The target was a DUF1653 domain-containing protein from Archaea.

Target sequence: MEEIKRGIYRDYKGALYMVICVAKYSENLEELVVYKATIGDWNIWAKPKCKFLEEIAVNGKKVPRYKYDGPIPGSR

Starting antibody Fv, numbered sequentially along each chain: VH: EVQLLESGGGLVQPGGSLRLSCAASGFTYPRLKSSWVRQAPGKGLEWVSAISSSGGSTYYADSVKGRFTISRDNSKNTLYLQMNSLRAEDTAVYYCAKYEGNTVYWGQGTLVTVSS VL: DIQMTQSPSSLSASVGDRVTITCRASQSISFILNWYQQKPGKAPKLLIYAAYALQSGVPSRFSGSGSGTDFTLTISSLQPEDFATYYCQQDYEPYQWTFGQGTKVEIK

Predicted structure:
């Protein structure tokens, strides 16, 4: 079973996001990755786990949409 | 091409009023978190005010609370700062700043001088 | 209010030097700290956000670190275009920015 690590992720454009948790959508039990941007409006977003883990095509090359970048700075 | 253009600065007497504008162009999204930041001559940056991307919440530094009002006009992509009861210490270059994506865009600034 | 204190307030350095600027918050701001560069007569330019995230187009000689109350901006090998004033800024409180007083980096 593949677990989403809580922590900082970098998208394919280099932007950092903080994954807070994985939630279950109460209507169909789909797992949602709950995350937020590290600059700007601080909205909390949810994305299906499969979409969060997907690869995307960038300049003809498949890269992860989000890549784990490490633990939240200062966390234990 | 993303651009922010401040206008409305000038010379005003203490106790006077002035309205600053910040026209935005080239942004992907019309509603973005936006801020006013000022810099007195030879001094550092000082945050003045902010308005939420949702448009409903406004925030002010203690030094301007009750005197300044931030607002926006979505139809014109323009941010405003209404400055009332101006004081000499309000003399500064005023910048608007807007978040988009993982960056902050800044205008070139507009000078406000409060002097007799 | 969260106060941000930079150190030093100014420094002199030569091209090629390693430069370190520190920023201390009066209370924890987690890792939500930005660094800006400002040249005379110009608007500030975002260099680093989230304490360590390099903004697009910023040279890799710039780096940031820290969390909680203590943060560091490092320029590994100073270039002629890096002579400027640098500001830290907390973005931890929603919509309420606080800037450090600035650090002027001058040519020796």
């Amino acid at each position: 079973m593949e677990e989403i690590k809580r922590g900082i992720y970098r998208d394919y454009k280099g932007a950092l996001y903080m994954v807070i948790c994985v939630a279950k959508y109460s209507e169909n039990l789909e797992e949602l990755v709950v995350y937020k941007a590290t600059i700007g409006d601080w909205n909390i977003w949810a994305k299906p786990k499969c979409k969060f883990l997907e690869e995307i095509a960038v300049n003809g090359k498949k890269v992860p949409r989000y890549k784990y970048d490490g633990p939240i700075p200062g966390s234990r | 091409e993303v651009q922010l253009l401040e206008s409305g600065g000038g010379l005003v007497q203490p106790g006077g009023s002035l309205r600053l504008s910040c026209a935005a162009s080239g942004f992907t999204y019309p509603r973005l978190k936006s801020s006013w930041v000022r810099q007195a001559p030879g001094k550092g940056l000082e945050w003045v005010s902010a308005i939420s991307s949702s448009g409903g919440s406004t925030y002010y530094a203690d030094s301007v609370k009750g005197r300044f009002t931030i607002s926006r006009d979505n139809s014109k992509n323009t941010l405003y700062l209404q400055m009332n009861s101006l004081r000499a210490e309000d003399t500064a270059v005023y910048y608007c700043a807007k978040y988009e994506g993982n960056t902050v865009y800044w205008g070139q600034g507009t000078l406000v001088t409060v002097s007799s | 209010d969260i106060q941000m204190t930079q150190s030093p307030s100014s420094l002199s350095a030569s091209v090629g030097d390693r430069v370190t600027i520190t920023c201390r918050a009066s209370q924890s701001i987690s890792f939500i700290l930005n660094w800006y560069q400002q040249k005379p007569g110009k608007a500030p330019k975002l260099l680093i956000y989230a304490a360590y995230a390099l903004q697009s187009g910023v040279p890799s000689r710039f780096s940031g670190s820290g969390s909680g109350t203590d943060f560091t901006l490092t320029i590994s090998s100073l270039q002629p275009e890096d002579f400027a004033t640098y500001y830290c800024q907390q973005d931890y409180e929603p919509y309420q920015w606080t800037f450090g007083q600035g650090t002027k980096v001058e040519i020796k």

All structures and binding effects described here were predicted by computer, not measured.

## Round 1: CDR-H3

Heavy-chain Y99I and G101N left predicted affinity about level, so the parent sequence stayed. Heavy-chain Y99 had rested against target I39 and G40, while the smaller isoleucine reached only G40. The new asparagine found no lasting partner where glycine had grazed target I39. These small losses appeared tolerable.

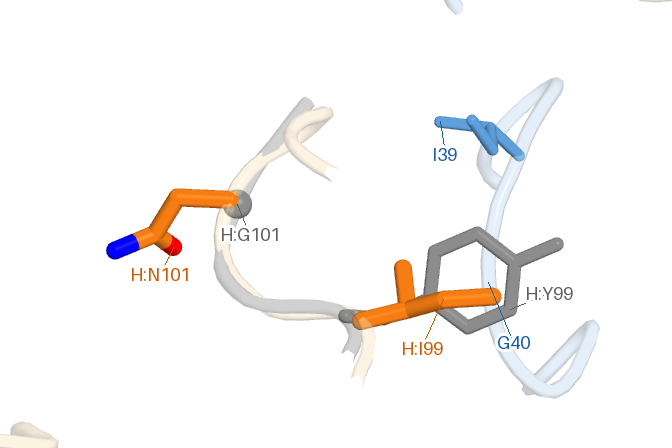
Heavy-chain Y99I and G101N near target I39 and G40, with old side chains gray, new ones orange and target residues blue. Throughout, dashed lines are the polar contacts of just the one model drawn; the text follows the consensus of the predictions, so the two can differ.

## Round 2: CDR-L1 and L2

With light-chain F31K and Y52E, computed binding went down sharply. Light-chain F31 had nestled among target I8, M18, T38, I72 and P73, while light-chain Y52 lay against target L16 and P73 and hydrogen-bonded to D69. The variant could not be placed reliably, perhaps because charged side chains suited this largely nonpolar surface poorly.

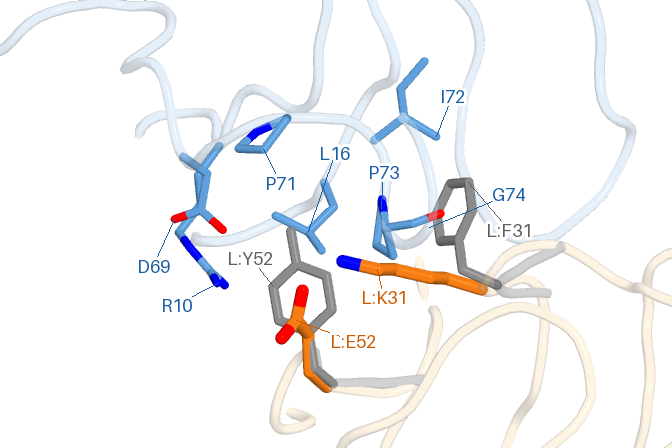
Light-chain F31K and Y52E overlaid on the earlier pose, near target L16, D69, I72 and P73.

## Round 3: CDR-H1 and L1

Heavy-chain K33P and light-chain I32L raised predicted affinity, and both entered the parent sequence. The lysine had only brushed target G40, whereas proline sat against target W42. Light-chain residue 32 switched from target W42 to T38, and heavy-chain Y99 and light-chain P94 and Y95 all gained contact with W42. Enclosing that large indole ring plausibly explained the gain.

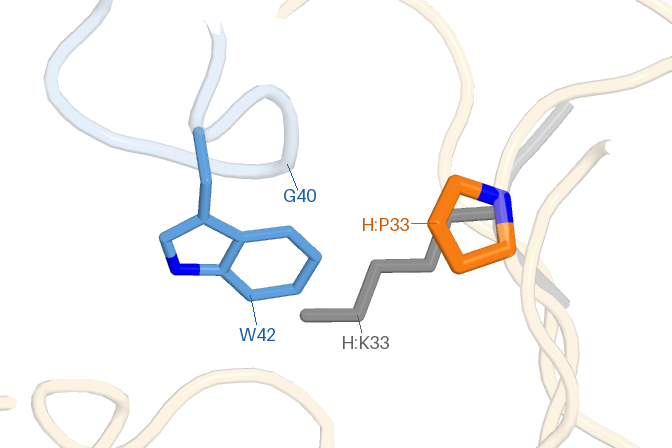
Heavy-chain K33P beside target G40 and W42.

## Round 4: Light-chain loops and framework

After light-chain L32F, Y49L and P94L, predicted affinity fell steeply. Light-chain L32 and P94 had touched target T38 and W42, respectively. Light-chain Y49, in the framework, had leaned on target I39 and hydrogen-bonded to the L16 backbone, a bond that a leucine side chain cannot make. No dependable pose emerged to show which change mattered.

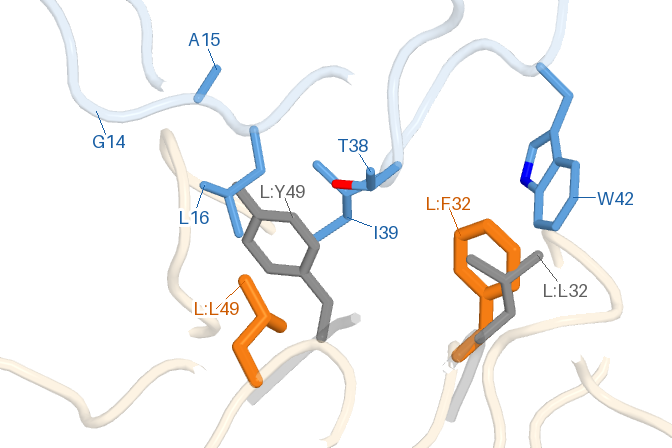
Light-chain Y49L and L32F near target L16, T38, I39 and W42.

## Round 5: CDR-L3

Light-chain E93G, Y95G and W97Y sent computed binding up, and all were kept. Where tryptophan had lacked a stable contact, light-chain Y97 hydrogen-bonded to the target G40 backbone and pressed against G40 and W42. Light-chain G95 only skimmed target W42, and position 93 remained unengaged.

Elsewhere, heavy-chain P33 reached target D41, heavy-chain Y59 met target W42, and light-chain N34 met target I39. Heavy-chain Y99 let go of target I39 and W42, and light-chain Y52 lost its bond to target D69. The new hydroxyl offered a likely explanation for the net gain, though the glycines may also have helped the loop settle.

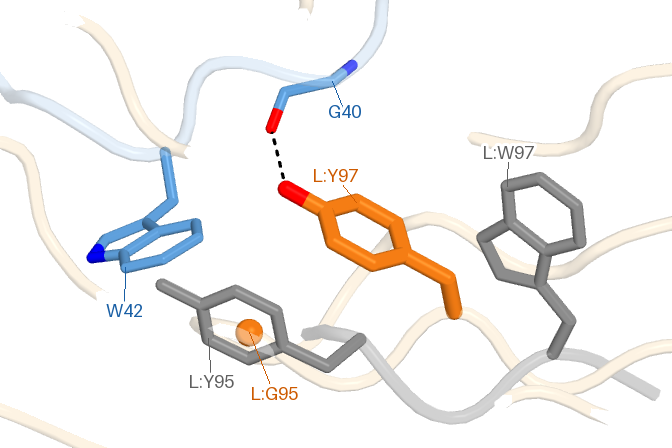
Light-chain W97Y and Y95G beside target G40 and W42.

## Round 6: CDR-H3

Heavy-chain E100Y and T103I lifted predicted affinity and joined the parent sequence. Neither new side chain held a steady contact, although the threonine had grazed target I39. Neighboring heavy-chain V104 now settled against I39, so the benefit may have come indirectly, through loop shape.

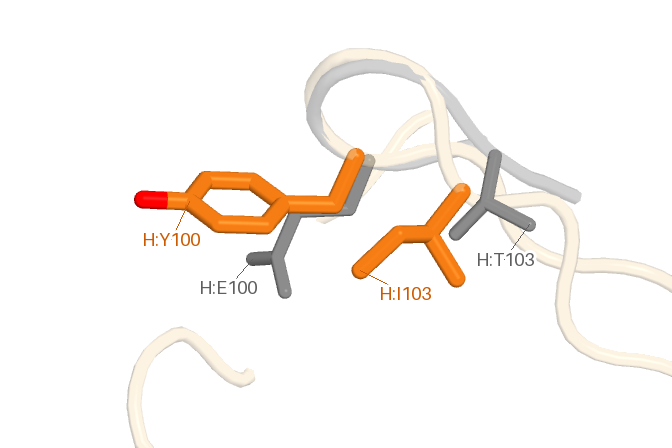
Heavy-chain T103I and E100Y, with no target residue near enough to draw.

## Round 7: CDR-H2, H3 and L2

Heavy-chain Y59V and N102L, with light-chain Y52I, drove computed binding far down. The antibody adopted a different pose. Heavy-chain V59 still met target W42, but heavy-chain residue 102 moved from target A15 to M18 and I72. Light-chain residue 52 left target L16 and P73 for a glancing touch on R6. The new nonpolar contacts apparently could not replace the old arrangement.

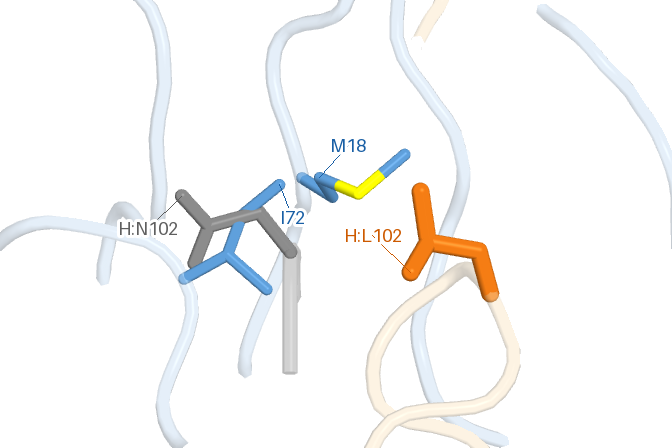
Heavy-chain N102L near target M18 and I72, with the old binder overlaid on the new pose.

## Round 8: CDR-H3, L2 and L3

Combining heavy-chain Y99F with light-chain A53V and Y97W brought a large fall in predicted affinity. The phenylalanine touched target I39 as well as G40, and the valine stayed on target L16, though light-chain Y49 lost its packing there. Light-chain W97 gave up the bond to target G40 and scarcely reached W42, a probable contributor to the fall.

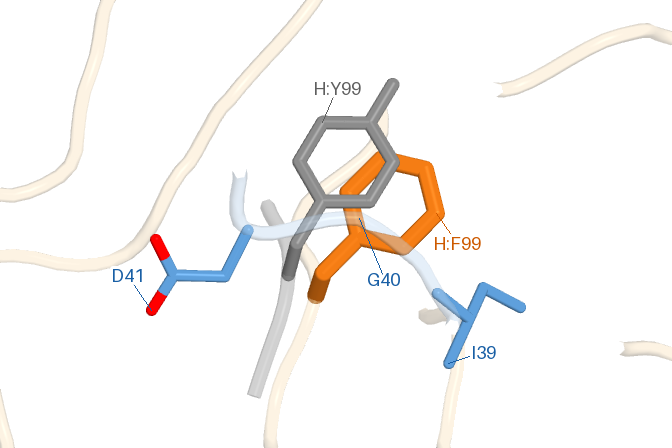
Heavy-chain Y99F beside target I39, G40 and D41.

## Round 9: CDR-H3 and L1

With heavy-chain G101F and light-chain S30T and N34D, computed binding went down heavily. The phenylalanine gained contacts with target Y17 and W45, and the threonine merely brushed target P73, but light-chain Y97 came away from target W42. The aspartate kept asparagine's contact with target I39, putting a possibly costly charge against a hydrophobic side chain.

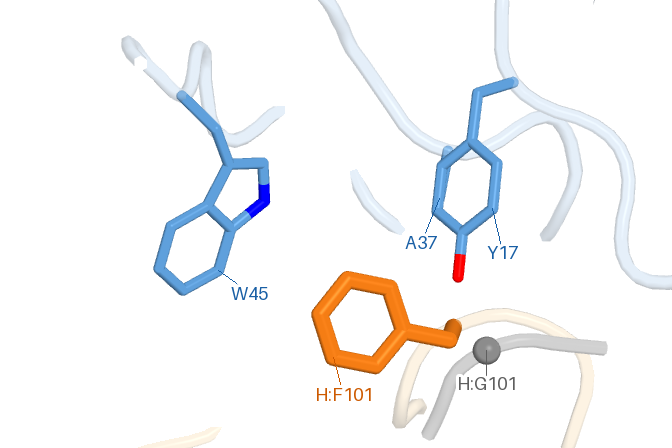
Heavy-chain G101F near target Y17, A37 and W45.

## Round 10: CDR-H3 and L2

Heavy-chain N102W and light-chain Y52G made predicted affinity plunge, leaving no trustworthy pose. Glycine removed the ring that had covered target L16 and P73, while tryptophan may have been too bulky for asparagine's place against target A15.

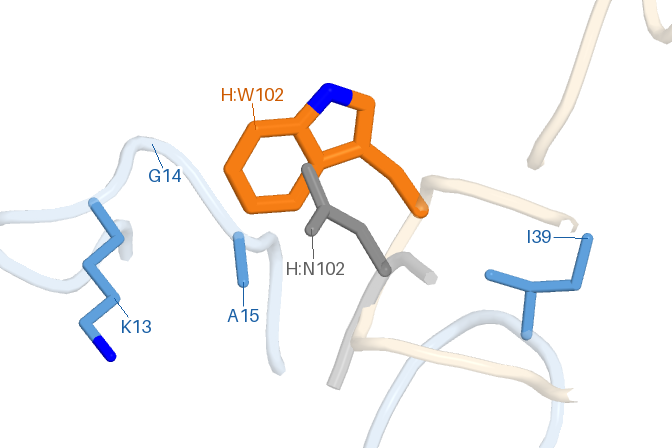
Heavy-chain N102W near target K13, G14, A15 and I39.

## Round 11: CDR-H2 and L3

Heavy-chain A50L came with light-chain G95I and Y97H, and computed binding dropped a long way. The leucine stayed on target W42, but heavy-chain P33 lost that contact, and neither new light-chain residue engaged the target. Histidine was probably too short to reproduce tyrosine's bond to target G40. A new hydrogen bond from heavy-chain Y100 to target K13 did not compensate.

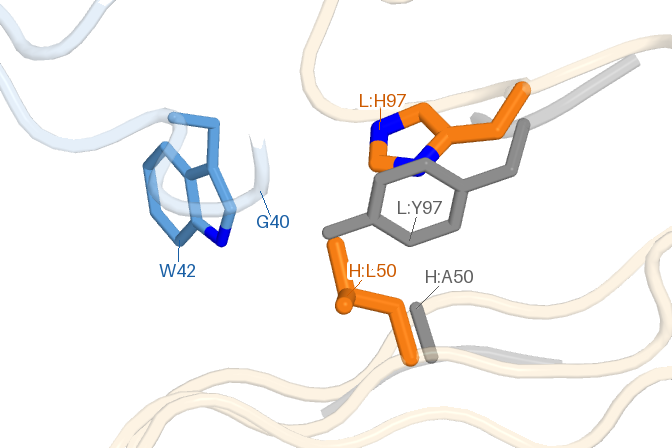
Light-chain Y97H and heavy-chain A50L beside target G40 and W42.

## Round 12: CDR-H2 and H3

Following heavy-chain I51F and V104T, predicted affinity fell sharply. Heavy-chain position 51 lost its faint touch on target W42, and threonine only grazed target I39, where valine had sat snugly. Trading a methyl for a hydroxyl may have weakened that hydrophobic contact. Heavy-chain S53 gained a hydrogen bond to target N43, without offsetting the loss.

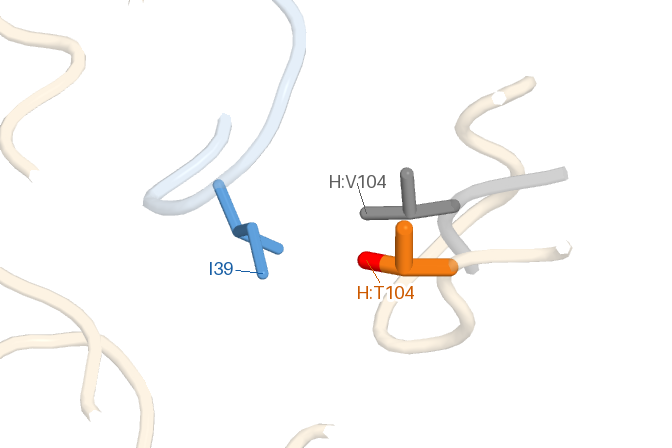
Heavy-chain V104T beside target I39.

## Round 13: CDR-H3 and L1

Heavy-chain G101P and light-chain F31D took computed binding steeply down, with no reliable placement. Aspartate put a charge where a ring had met the nonpolar patch around target M18 and I72. Proline may also have distorted the loop where glycine had passed close to target A15, Y17 and I39.

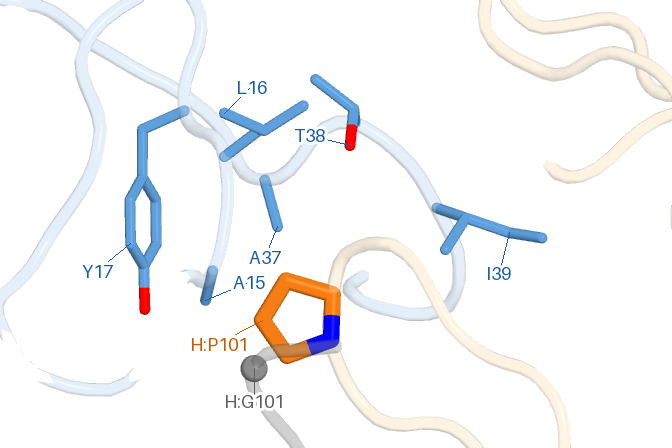
Heavy-chain G101P near target A15, Y17 and I39.

## Round 14: CDR-L2 and L3

Light-chain Y52D and D91T produced a deep fall in predicted affinity. The tyrosine had covered target L16 and P73, and light-chain D91 had hydrogen-bonded to the target G40 backbone. Both interactions may have suffered, but the variant's pose was too uncertain to tell.

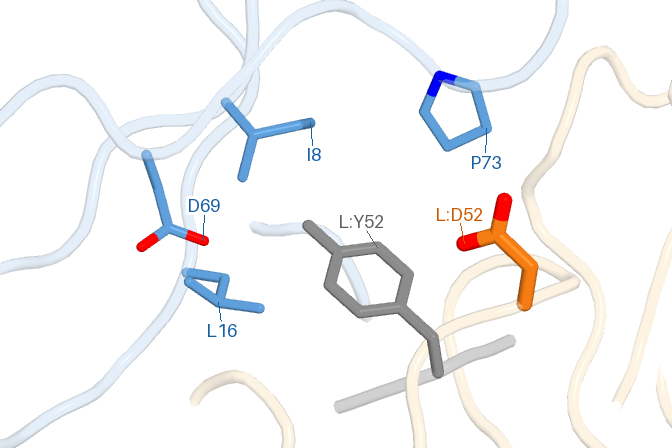
Light-chain Y52D near target I8, L16, D69 and P73.

## Round 15: CDR-H1 and L3

When heavy-chain P33E was paired with light-chain Y97W, computed binding went far down, and no convincing pose remained. Glutamate replaced a compact ring beside target D41 and W42, possibly repelling the aspartate. Tryptophan again removed the hydroxyl available to target G40.

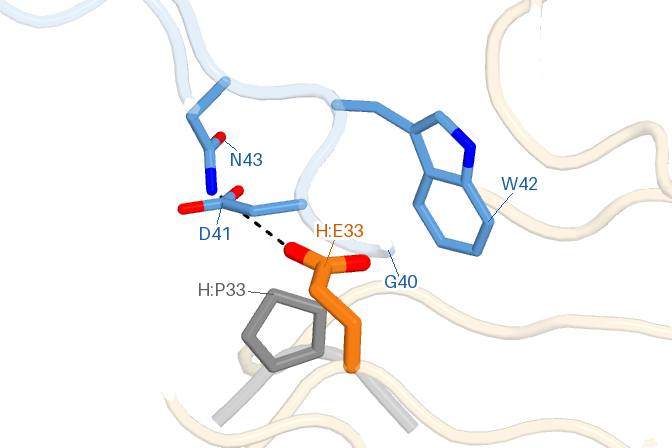
Heavy-chain P33E near target G40, D41, W42 and N43.

## Round 16: Light-chain loops and framework

Light-chain L32M, Y49L and Y52V lowered predicted affinity greatly. Light-chain L32 had touched target T38, while the two tyrosines had spanned target L16, I39 and P73. Smaller aliphatic side chains probably could not match their reach or the bond to the L16 backbone, although the variant could not be positioned with confidence.

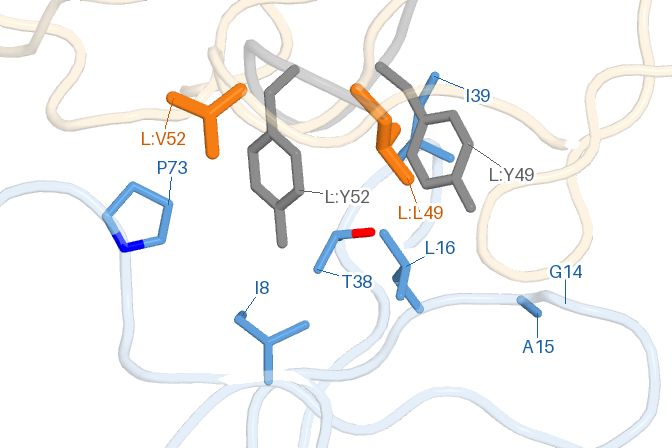
Light-chain Y49L and Y52V near target L16, I39 and P73.

## What the predictions favor

The best design was the parent sequence from round 6, carrying heavy-chain K33P, E100Y and T103I and light-chain I32L, E93G, Y95G and W97Y. Its predicted affinity was far above that of the start, with moderate confidence in the modelled interface.

Final sequence: VH: EVQLLESGGGLVQPGGSLRLSCAASGFTYPRLPSSWVRQAPGKGLEWVSAISSSGGSTYYADSVKGRFTISRDNSKNTLYLQMNSLRAEDTAVYYCAKYYGNIVYWGQGTLVTVSS VL: DIQMTQSPSSLSASVGDRVTITCRASQSISFLLNWYQQKPGKAPKLLIYAAYALQSGVPSRFSGSGSGTDFTLTISSLQPEDFATYYCQQDYGPGQYTFGQGTKVEIK

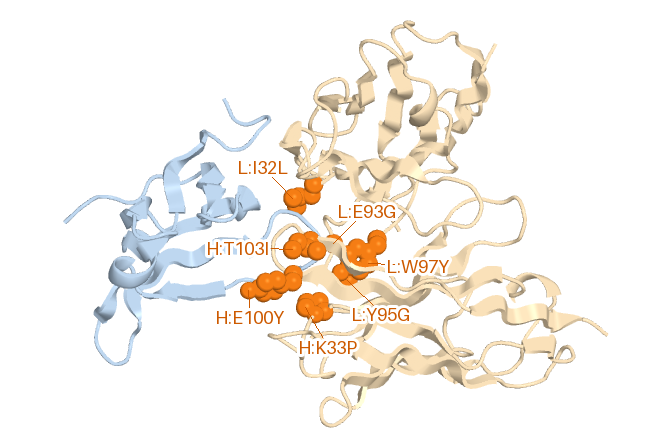
The final complex, with the target pale blue, the binder pale orange and side chains that differ from the start as orange spheres.

Because changes always came in groups, preferences at single positions are inferences. The predictions favor aromatic rings at light-chain 31, 49 and 52, covering the nonpolar surface around target L16, M18, I72 and P73, with light-chain Y49 also bonding to the L16 backbone.

They also favor enclosing the target loop from I39 to W42. Light-chain Y97 and D91 supply hydrogen bonds to the target G40 backbone. Target W42 is surrounded by small side chains and rings: heavy-chain P33, A50, S52 and Y59, and light-chain P94 and Y97. Target I39 suits uncharged neighbors, including heavy-chain V104 and light-chain N34 and L46.

The predictions argue against charging or shrinking the light-chain aromatics, replacing light-chain Y97 with tryptophan or histidine, placing an acid beside target I39 or D41, and putting bulky residues at heavy-chain 101 and 102. New contacts elsewhere did not make up for disturbing the nonpolar surface or the loop.